# Recognition of HPr by an antibody Fv

HPr is the small phosphocarrier protein of the bacterial sugar phosphotransferase system.

Target sequence: MVEKVLTVNLPQGLAARPAAEFVKRASSFSSQIRIGKNGHFVDAKSVLGVMSMAIARGESVTLQAEGSDAERAVETLAELLSRDTFE

Starting Fv: VH: QVQLVQSGAEVKKPGSSVKVSCKASGYTFTRSIDSWVRQAPGQGLEYLGIIFPINGNTNYNEKFKGRVTITADKSTSTAYMELSSLRSEDTAVYYCARFQPVDPFGYYGLDVWGQGTMVTVSS VL: DVVMTQSPLSLPVTLGQPASISCRSSQSLEDSDIVMEHYWFQQRPGQSPRRLIYKVSNRDSGVPDRFSGSGSGTDFTLKISRVEAEDVGVYYCMQTNFLTTTFGQGTKLEIK

Modelled complex:
């Protein structure tokens, strides 16, 4: 299992459209991927799951991945969340 | 047919609590979001919060922090909004509405509304 | 965070004439860092609100084509090309991203 804790810098956090784009990217990896806040984890490939976390800019989140591409998945998703613009 | 049916009118005393139900039919309850909005007599619409029935996660308007609790029962496709420490200012019609999640291009929020529940707070 | 300001708050209109309602948000939708969706609702007397326009300019099913929405950035407009008696009611704009949801104050449309 690969795990990384990071601060979300996206201006709207993982609100509606940023959440959809995050899930789209997460779904491109074969690994099982989870994102957590305050000890609560959801499937990173579930749009409703991710939106339900109400992750805001400046919050600390944990990415977890298991599978053959887990390290690449965590690195890619962490970079996406660390951006200060959503593009 | 997509439908939201709310519980009936309530008369409450200050300091008490009210719990309004919202039963969903005609769609998959766990694949959407239940939202709550109120309207005081002669006033505009005021957002209270949401629940994701699939996992019970909520997000509330800061104004109501500590007083509002939204819950969902997946087995009955019913959401509940409870408002505690009632004041006369809480006299309003309370609506539930569906926040339909959408494809990656956007949302179709608040497309179906319940009929409203009048809550009157008086002594 | 987002504040929605409607203008006018009261709109008396002669039957058959056009009407226009303005909604200004405190945050721009054209900012690449902001992902907000803009909506219009109608509330007829004694009824629940009804969605008219979603995502700035898309009419809901069953909404007459005399209703149109437009706008970008911070400025949004609802237009009624020819007001009919059934259009009486209060109109609300709304913006949301699931984390924050804000309604405008409402515009009461009345027939003179």
């Amino acid at each position: 299992m690969v795990e990384k804790v990071l601060t979300v810098n996206l201006p709207q956090g993982l609100a509606a459209r940023p959440a959809a784009e995050f899930v789209k990217r997460a779904s491109s990896f074969s690994s099982q991927i989870r994102i957590g806040k305050n000890g609560h984890f959801v499937d990173a490939k579930s749009v409703l799951g991710v939106m339900s976390m109400a992750i805001a800019r400046g919050e600390s989140v944990t990415l977890q991945a298991e599978g053959s591409d887990a390290e690449r998945a965590v690195e890619t998703l962490a970079e996406l969340l660390s951006r200060d613009t959503f593009e | 047919q997509v439908q939201l049916v709310q519980s009936g009118a309530e008369v409450k005393k200050p300091g008490s609590s009210v719990k309004v139900s919202c039963k969903a039919s005609g769609y998959t309850f766990t694949r959407s979001i239940d939202s709550w909005v109120r309207q005081a007599p002669g006033q505009g619409l005021e957002y209270l919060g949401i629940i994701f029935p699939i996992n019970g996660n909520t997000n509330y308007n800061e104004k109501f922090k500590g007083r509002v609790t939204i819950t969902a029962d997946k087995s009955t496709s019913t959401a509940y909004m409870e408002l505690s420490s009632l004041r006369s200012e809480d006299t309003a019609v309370y609506y539930c509405a569906r926040f339909q999640p959408v494809d990656p291009f956007g949302y179709y929020g608040l497309d179906v509304w319940g009929q409203g529940t009048m809550v009157t707070v008086s002594s | 965070d987002v504040v929605m300001t409607q203008s006018p708050l009261s709109l008396p209109v002669t039957l058959g004439q056009p009407a226009s309602i303005s909604c200004r948000s405190s945050q721009s939708l054209e900012d690449s860092d902001i992902v907000m969706e803009h909506y219009w609702f109608q509330q007829r007397p004694g009824q629940s609100p009804r969605r008219l326009i979603y995502k700035v300019s898309n009419r809901d099913s069953g909404v007459p084509d005399r209703f149109s929405g437009s706008g970008s950035g911070t400025d949004f407009t609802l237009k009624i090309s020819r007001v009919e008696a059934e259009d009486v009611g209060v109109y609300y704009c709304m913006q949301t991203n699931f984390l924050t949801t804000t309604f405008g104050q409402g515009t009461k449309l009345e027939i003179k």

The site comprises a loop and adjoining helix running from P11 to A20, a largely helical patch from V47 to A54, and the C-terminal tail. Antibody residues carry the prefix VH or VL and are numbered sequentially along each chain; residues without a prefix belong to HPr. All structures and changes in binding are computed, and none has been checked by experiment.

In the starting design, VH I33, VH F52 and VH P101 gather around L48, while VH N55 and VH N57 hydrogen-bond to S52. CDR-L1 lies along P11, Q12, R17 and P18, and CDR-L3 covers A15, A16, M51 and A54. This design is the reference until a variant improves on it and takes its place.

## CDR-L1 and the loop around Q12

The variant VH I33->L/VL S32->T/VL I34->V is predicted to bind worse. In the reference, VH I33 rests on L48 and VL I34 on Q12. Even conservative substitutions may disturb that fit, but the variant cannot be placed reliably on HPr, so the cause remains open.

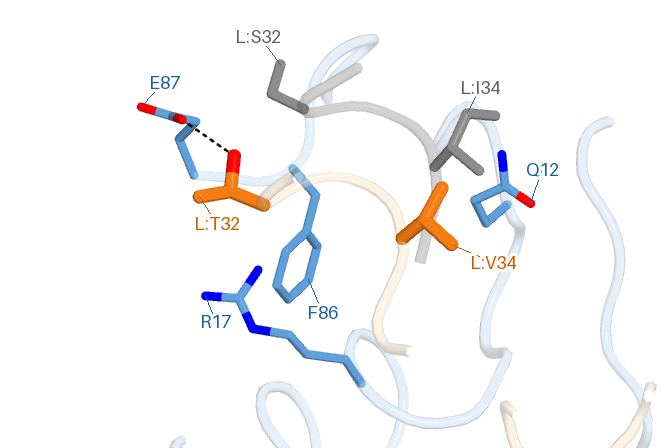
VL I34->V and VL S32->T near Q12, R17, F86 and E87, with old side chains in gray, new ones in orange and HPr residues in blue. Dashes in these pictures mark polar contacts in a single prediction; the text counts only contacts that most of the models share.

With VH R31->I/VH N57->S/VL V35->L/VL M36->L, the Fv is predicted to bind far more weakly. The set alters VH N57, which bonds to S52, and VL V35, which bonds to Q12 through its backbone. Serine may be too short to stand in for asparagine, although no dependable model shows this.

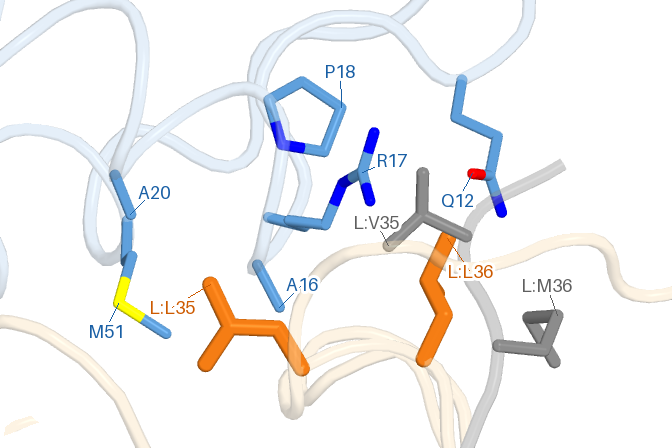
VL V35->L and VL M36->L, superimposed on the reference pose near Q12, R17 and P18.

VH F105->Y/VH Y108->F/VL D33->Y/VL F98->G is predicted to bind far better and becomes the reference. VL D33 meets only P11, whereas tyrosine also reaches D84 and T85, plausibly gaining surface while removing a negative charge near the acidic tail. Glycine at VL 98 gives up most of the contact with A16 and M51, and neither VH position touches HPr steadily. The gain belongs to the set as a whole.

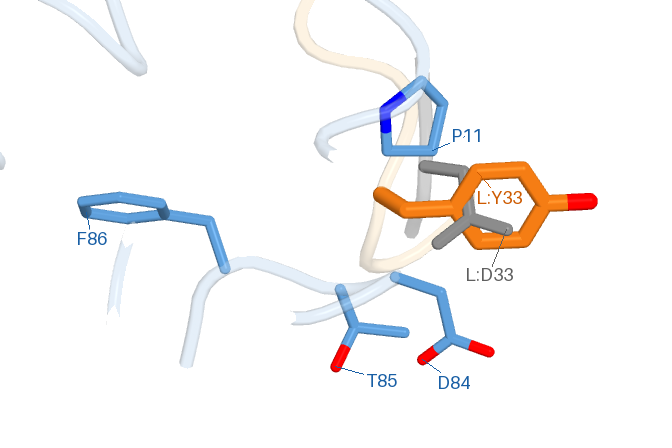
VL D33->Y beside P11, D84, T85 and F86.

The combination VH N57->G/VL Y33->D/VL I34->T/VL G98->F is predicted to be severely damaging. It undoes both VL substitutions just adopted and removes a side chain that bonds to S52. Any of these could matter, and the resulting binding geometry is uncertain.

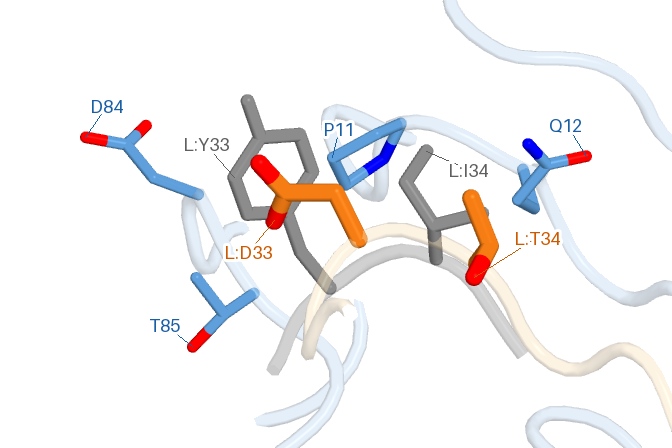
VL Y33->D and VL I34->T with P11, Q12, D84 and T85.

## CDR-H2 and S52

VH N55->D/VH N57->Q/VL S32->D is predicted to bind more weakly. The Fv adopts a different pose, in which neither CDR-H2 position bonds to S52. Instead, VH D55 leans on A54, and VH Q57 meets A15 and bonds to the backbone of A16. These new contacts apparently do not make up for the old ones.

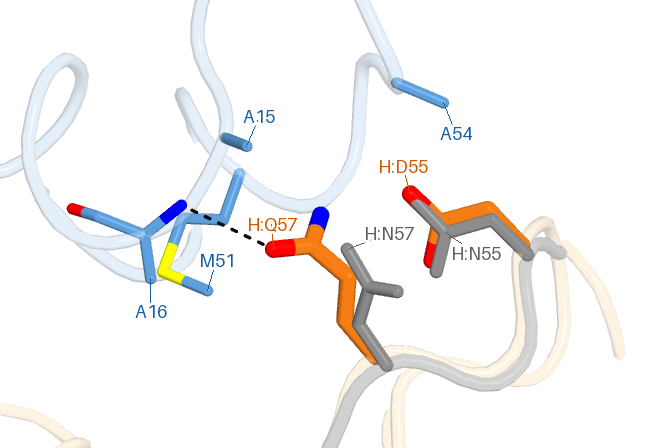
VH N57->Q and VH N55->D near A15, A16, M51 and A54, with the reference overlaid on the new pose.

## The rim beside the C-terminal tail

For VL S32->F/VL V35->I/VL N97->M, binding is predicted to be much worse. The new phenylalanine finds F86, but the pose shifts and VL Y33 leaves P11 and T85. VL 35 loses Q12, R17 and P18, while VL 97 loses its hydrogen bonds to Q12 and the A16 backbone. Contact at the rim seems a poor exchange for these interactions.

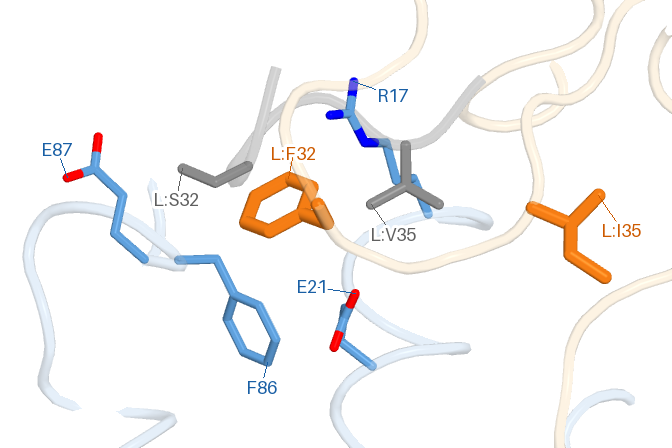
VL S32->F and VL V35->I near R17, E21, F86 and E87, with the reference overlaid on the new pose.

VH S32->E/VH F108->W/VL S32->I is predicted to be strongly damaging. Before and after, VH 32 only grazes L48, VL 32 only grazes the tail, and VH 108 has no persistent partner on HPr. The contacts do not explain the loss.

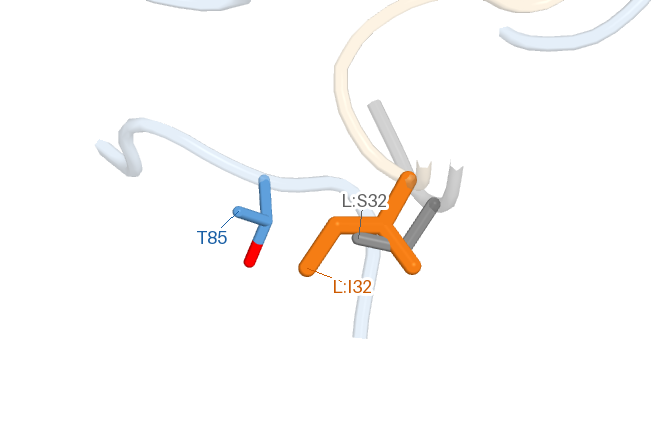
VL S32->I next to T85.

## The helix carrying R17 and P18

An Fv carrying VH N57->L/VH N59->M/VL V35->Q/VL G98->L is predicted to bind far worse. Leucine cannot supply the side-chain hydrogen bonds of VH N57, and glutamine puts a polar group where VL V35 lies against R17 and P18. Without a trustworthy pose, both explanations are conjecture.

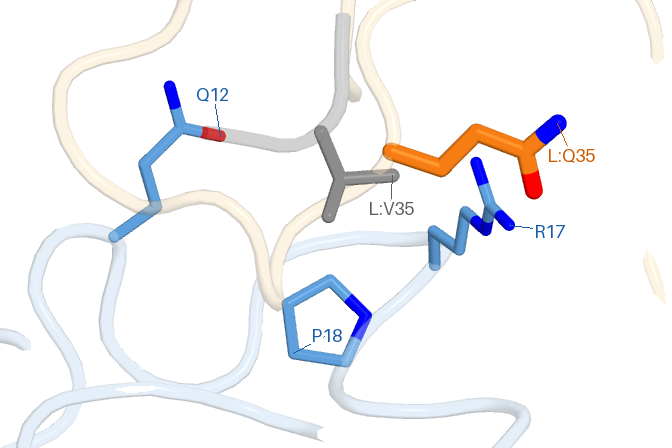
VL V35->Q, superimposed on the reference pose beside Q12, R17 and P18.

VH F99->Q/VH P104->E/VL V35->Y is predicted to bind more tightly and is carried forward as the reference. Tyrosine at VL 35 keeps R17 and P18, though the backbone bond to Q12 disappears. An aromatic face may suit the flat guanidinium group and the proline ring. VH Q99 brushes M51, and VH E104 makes no lasting contact. Elsewhere, VH V102 gains A16, and VL K55 comes close to the similarly charged R17. No single substitution can be credited.

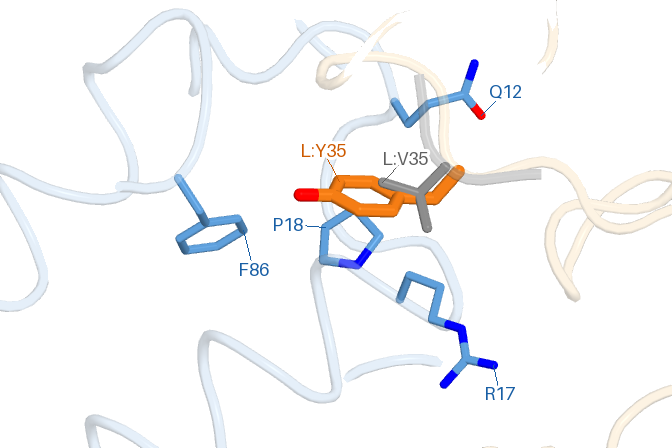
VL V35->Y with Q12, R17, P18 and F86.

The set VH N57->D/VH V102->M/VL Y33->F/VL E37->R is predicted to be highly damaging. In the reference, VL E37 forms a salt bridge with R17, and VH V102 fits against A16 and A20. Charge reversal would be expected to repel R17, and methionine may crowd the alanines, but the modelled complex is too uncertain to tell.

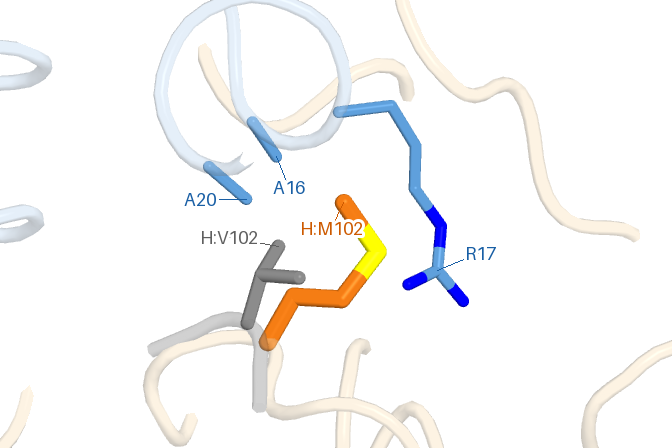
VH V102->M, superimposed on the reference pose beside A16, R17 and A20.

Weaker binding is predicted for VH N57->K/VL Y33->D/VL Y35->V. Lysine lies against S52 and M53 without the former hydrogen bonds, aspartate lets go of P11 and T85, and valine only skims Q12 and R17. Each loss could contribute.

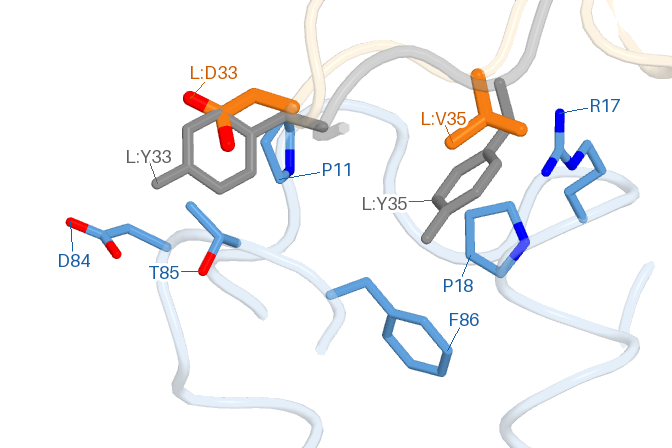
VL Y35->V and VL Y33->D near P11, R17, P18 and T85.

VH S32->Y/VH P101->E/VL S32->G/VL E37->Q is predicted to bind worse. Neutral glutamine forfeits the salt bridge to R17, and VH 101 no longer touches L48. VL Y35 also loses P18, and VL N97 its bond to Q12. A new hydrogen bond from VL Y33 to the F86 backbone appears insufficient to compensate.

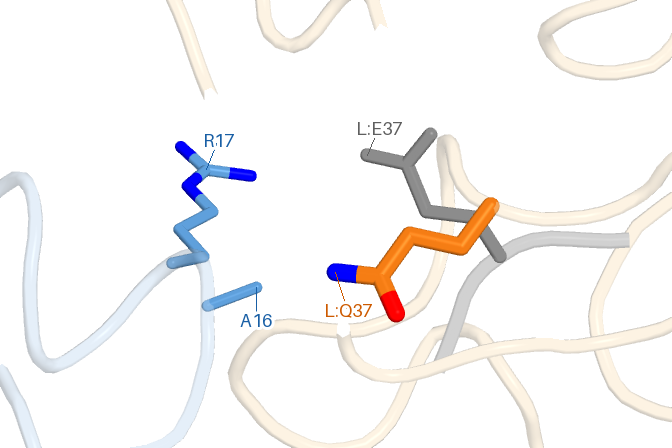
VL E37->Q beside A16 and R17.

With VH N59->F/VL Y35->W/VL L99->M, the Fv is predicted to bind much more weakly. Tryptophan adds Q12 and F86 to the partners of VL 35, but VL 99 loses M51 and the unchanged VH N57 loses a hydrogen bond to S52. Broader contact on one side may come at the expense of fit on the other.

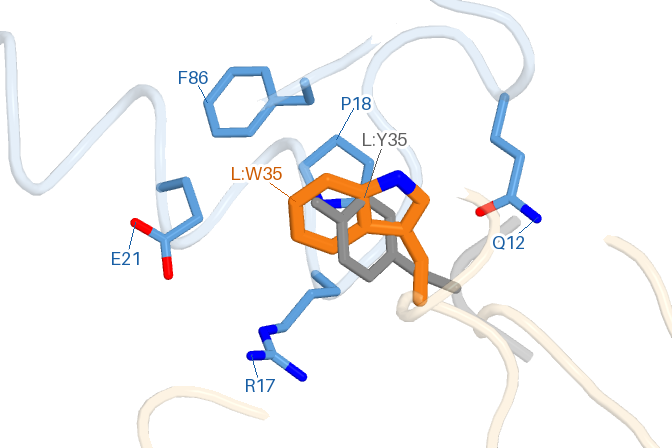
VL Y35->W among Q12, R17, P18, E21 and F86.

## The surface between P11 and T85

VH N57->K/VH V102->S/VL Y33->D/VL I34->V is predicted to bind far worse. Lysine touches S52 without bonding to it, serine abandons A16 and A20, and aspartate exchanges P11 and T85 for a faint contact with Q12. The earlier variant sharing this lysine and aspartate suffers less, which hints at a role for VH V102, although the other substitutions also differ.

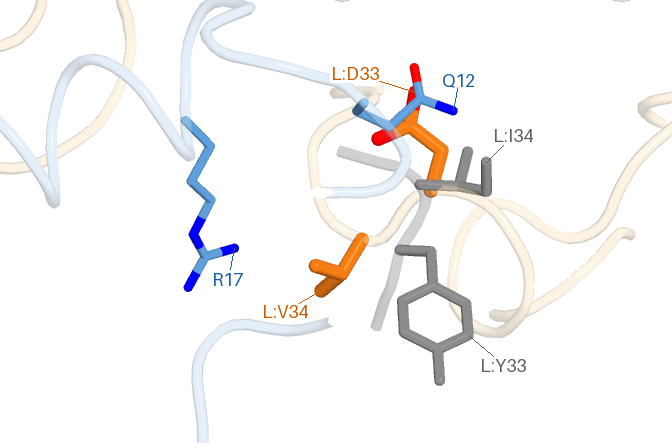
VL Y33->D and VL I34->V near Q12 and R17, with the reference overlaid on the new pose.

The variant VH N55->S/VL Y33->I/VL G98->R is predicted to be very damaging. It shortens a hydrogen-bond partner of S52, removes the ring spanning P11 and T85, and introduces a bulky cation near the nonpolar A16 and M51. All are plausible liabilities, but no credible pose emerges to distinguish them.

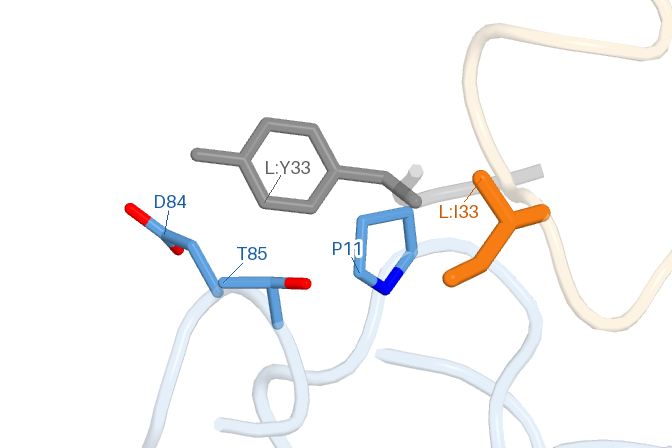
VL Y33->I, superimposed on the reference pose near P11, D84 and T85.

## The interface as a whole

The best design carries VH F99->Q/VH P104->E/VH F105->Y/VH Y108->F/VL D33->Y/VL V35->Y/VL F98->G. It is predicted to bind far better than the starting Fv, and its interface is modelled with confidence.

Final Fv: VH: QVQLVQSGAEVKKPGSSVKVSCKASGYTFTRSIDSWVRQAPGQGLEYLGIIFPINGNTNYNEKFKGRVTITADKSTSTAYMELSSLRSEDTAVYYCARQQPVDEYGYFGLDVWGQGTMVTVSS VL: DVVMTQSPLSLPVTLGQPASISCRSSQSLEDSYIYMEHYWFQQRPGQSPRRLIYKVSNRDSGVPDRFSGSGSGTDFTLKISRVEAEDVGVYYCMQTNGLTTTFGQGTKLEIK

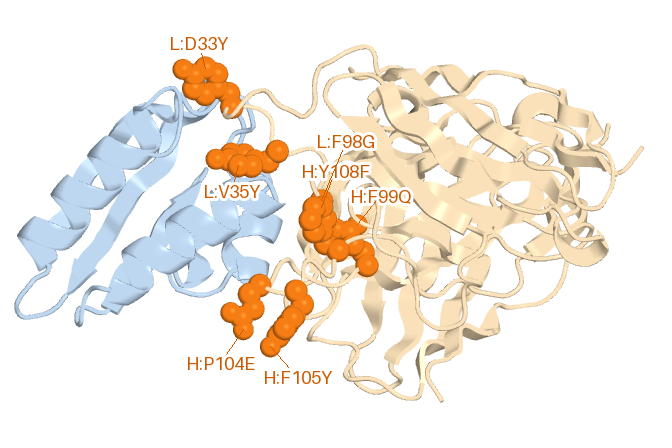
The final complex, with HPr in pale blue, the Fv in pale orange and side chains that differ from the start as orange spheres.

The predictions favor nonpolar cover over both helical patches: VH I33, VH F52 and VH P101 around L48, VH V102 and VH F108 on A16, and VL L99 across A15, M51 and A54. They pair this with specific polar partners: VH N55 and VH N57 for S52, VL N97 for Q12 and the A16 backbone, and the acidic VL E37 for R17. Tyrosines are preferred at VL 33, spanning P11 and T85, and at VL 35, against R17 and P18.

They disfavor replacing those asparagines, neutralizing or reversing the charge of VL E37, making VH 101 or VH 102 polar, and putting a large side chain in place of VL G98. Extra bulk toward F86 accompanies no predicted gain. Because every variant combines several substitutions, these preferences are patterns across variants rather than isolated effects.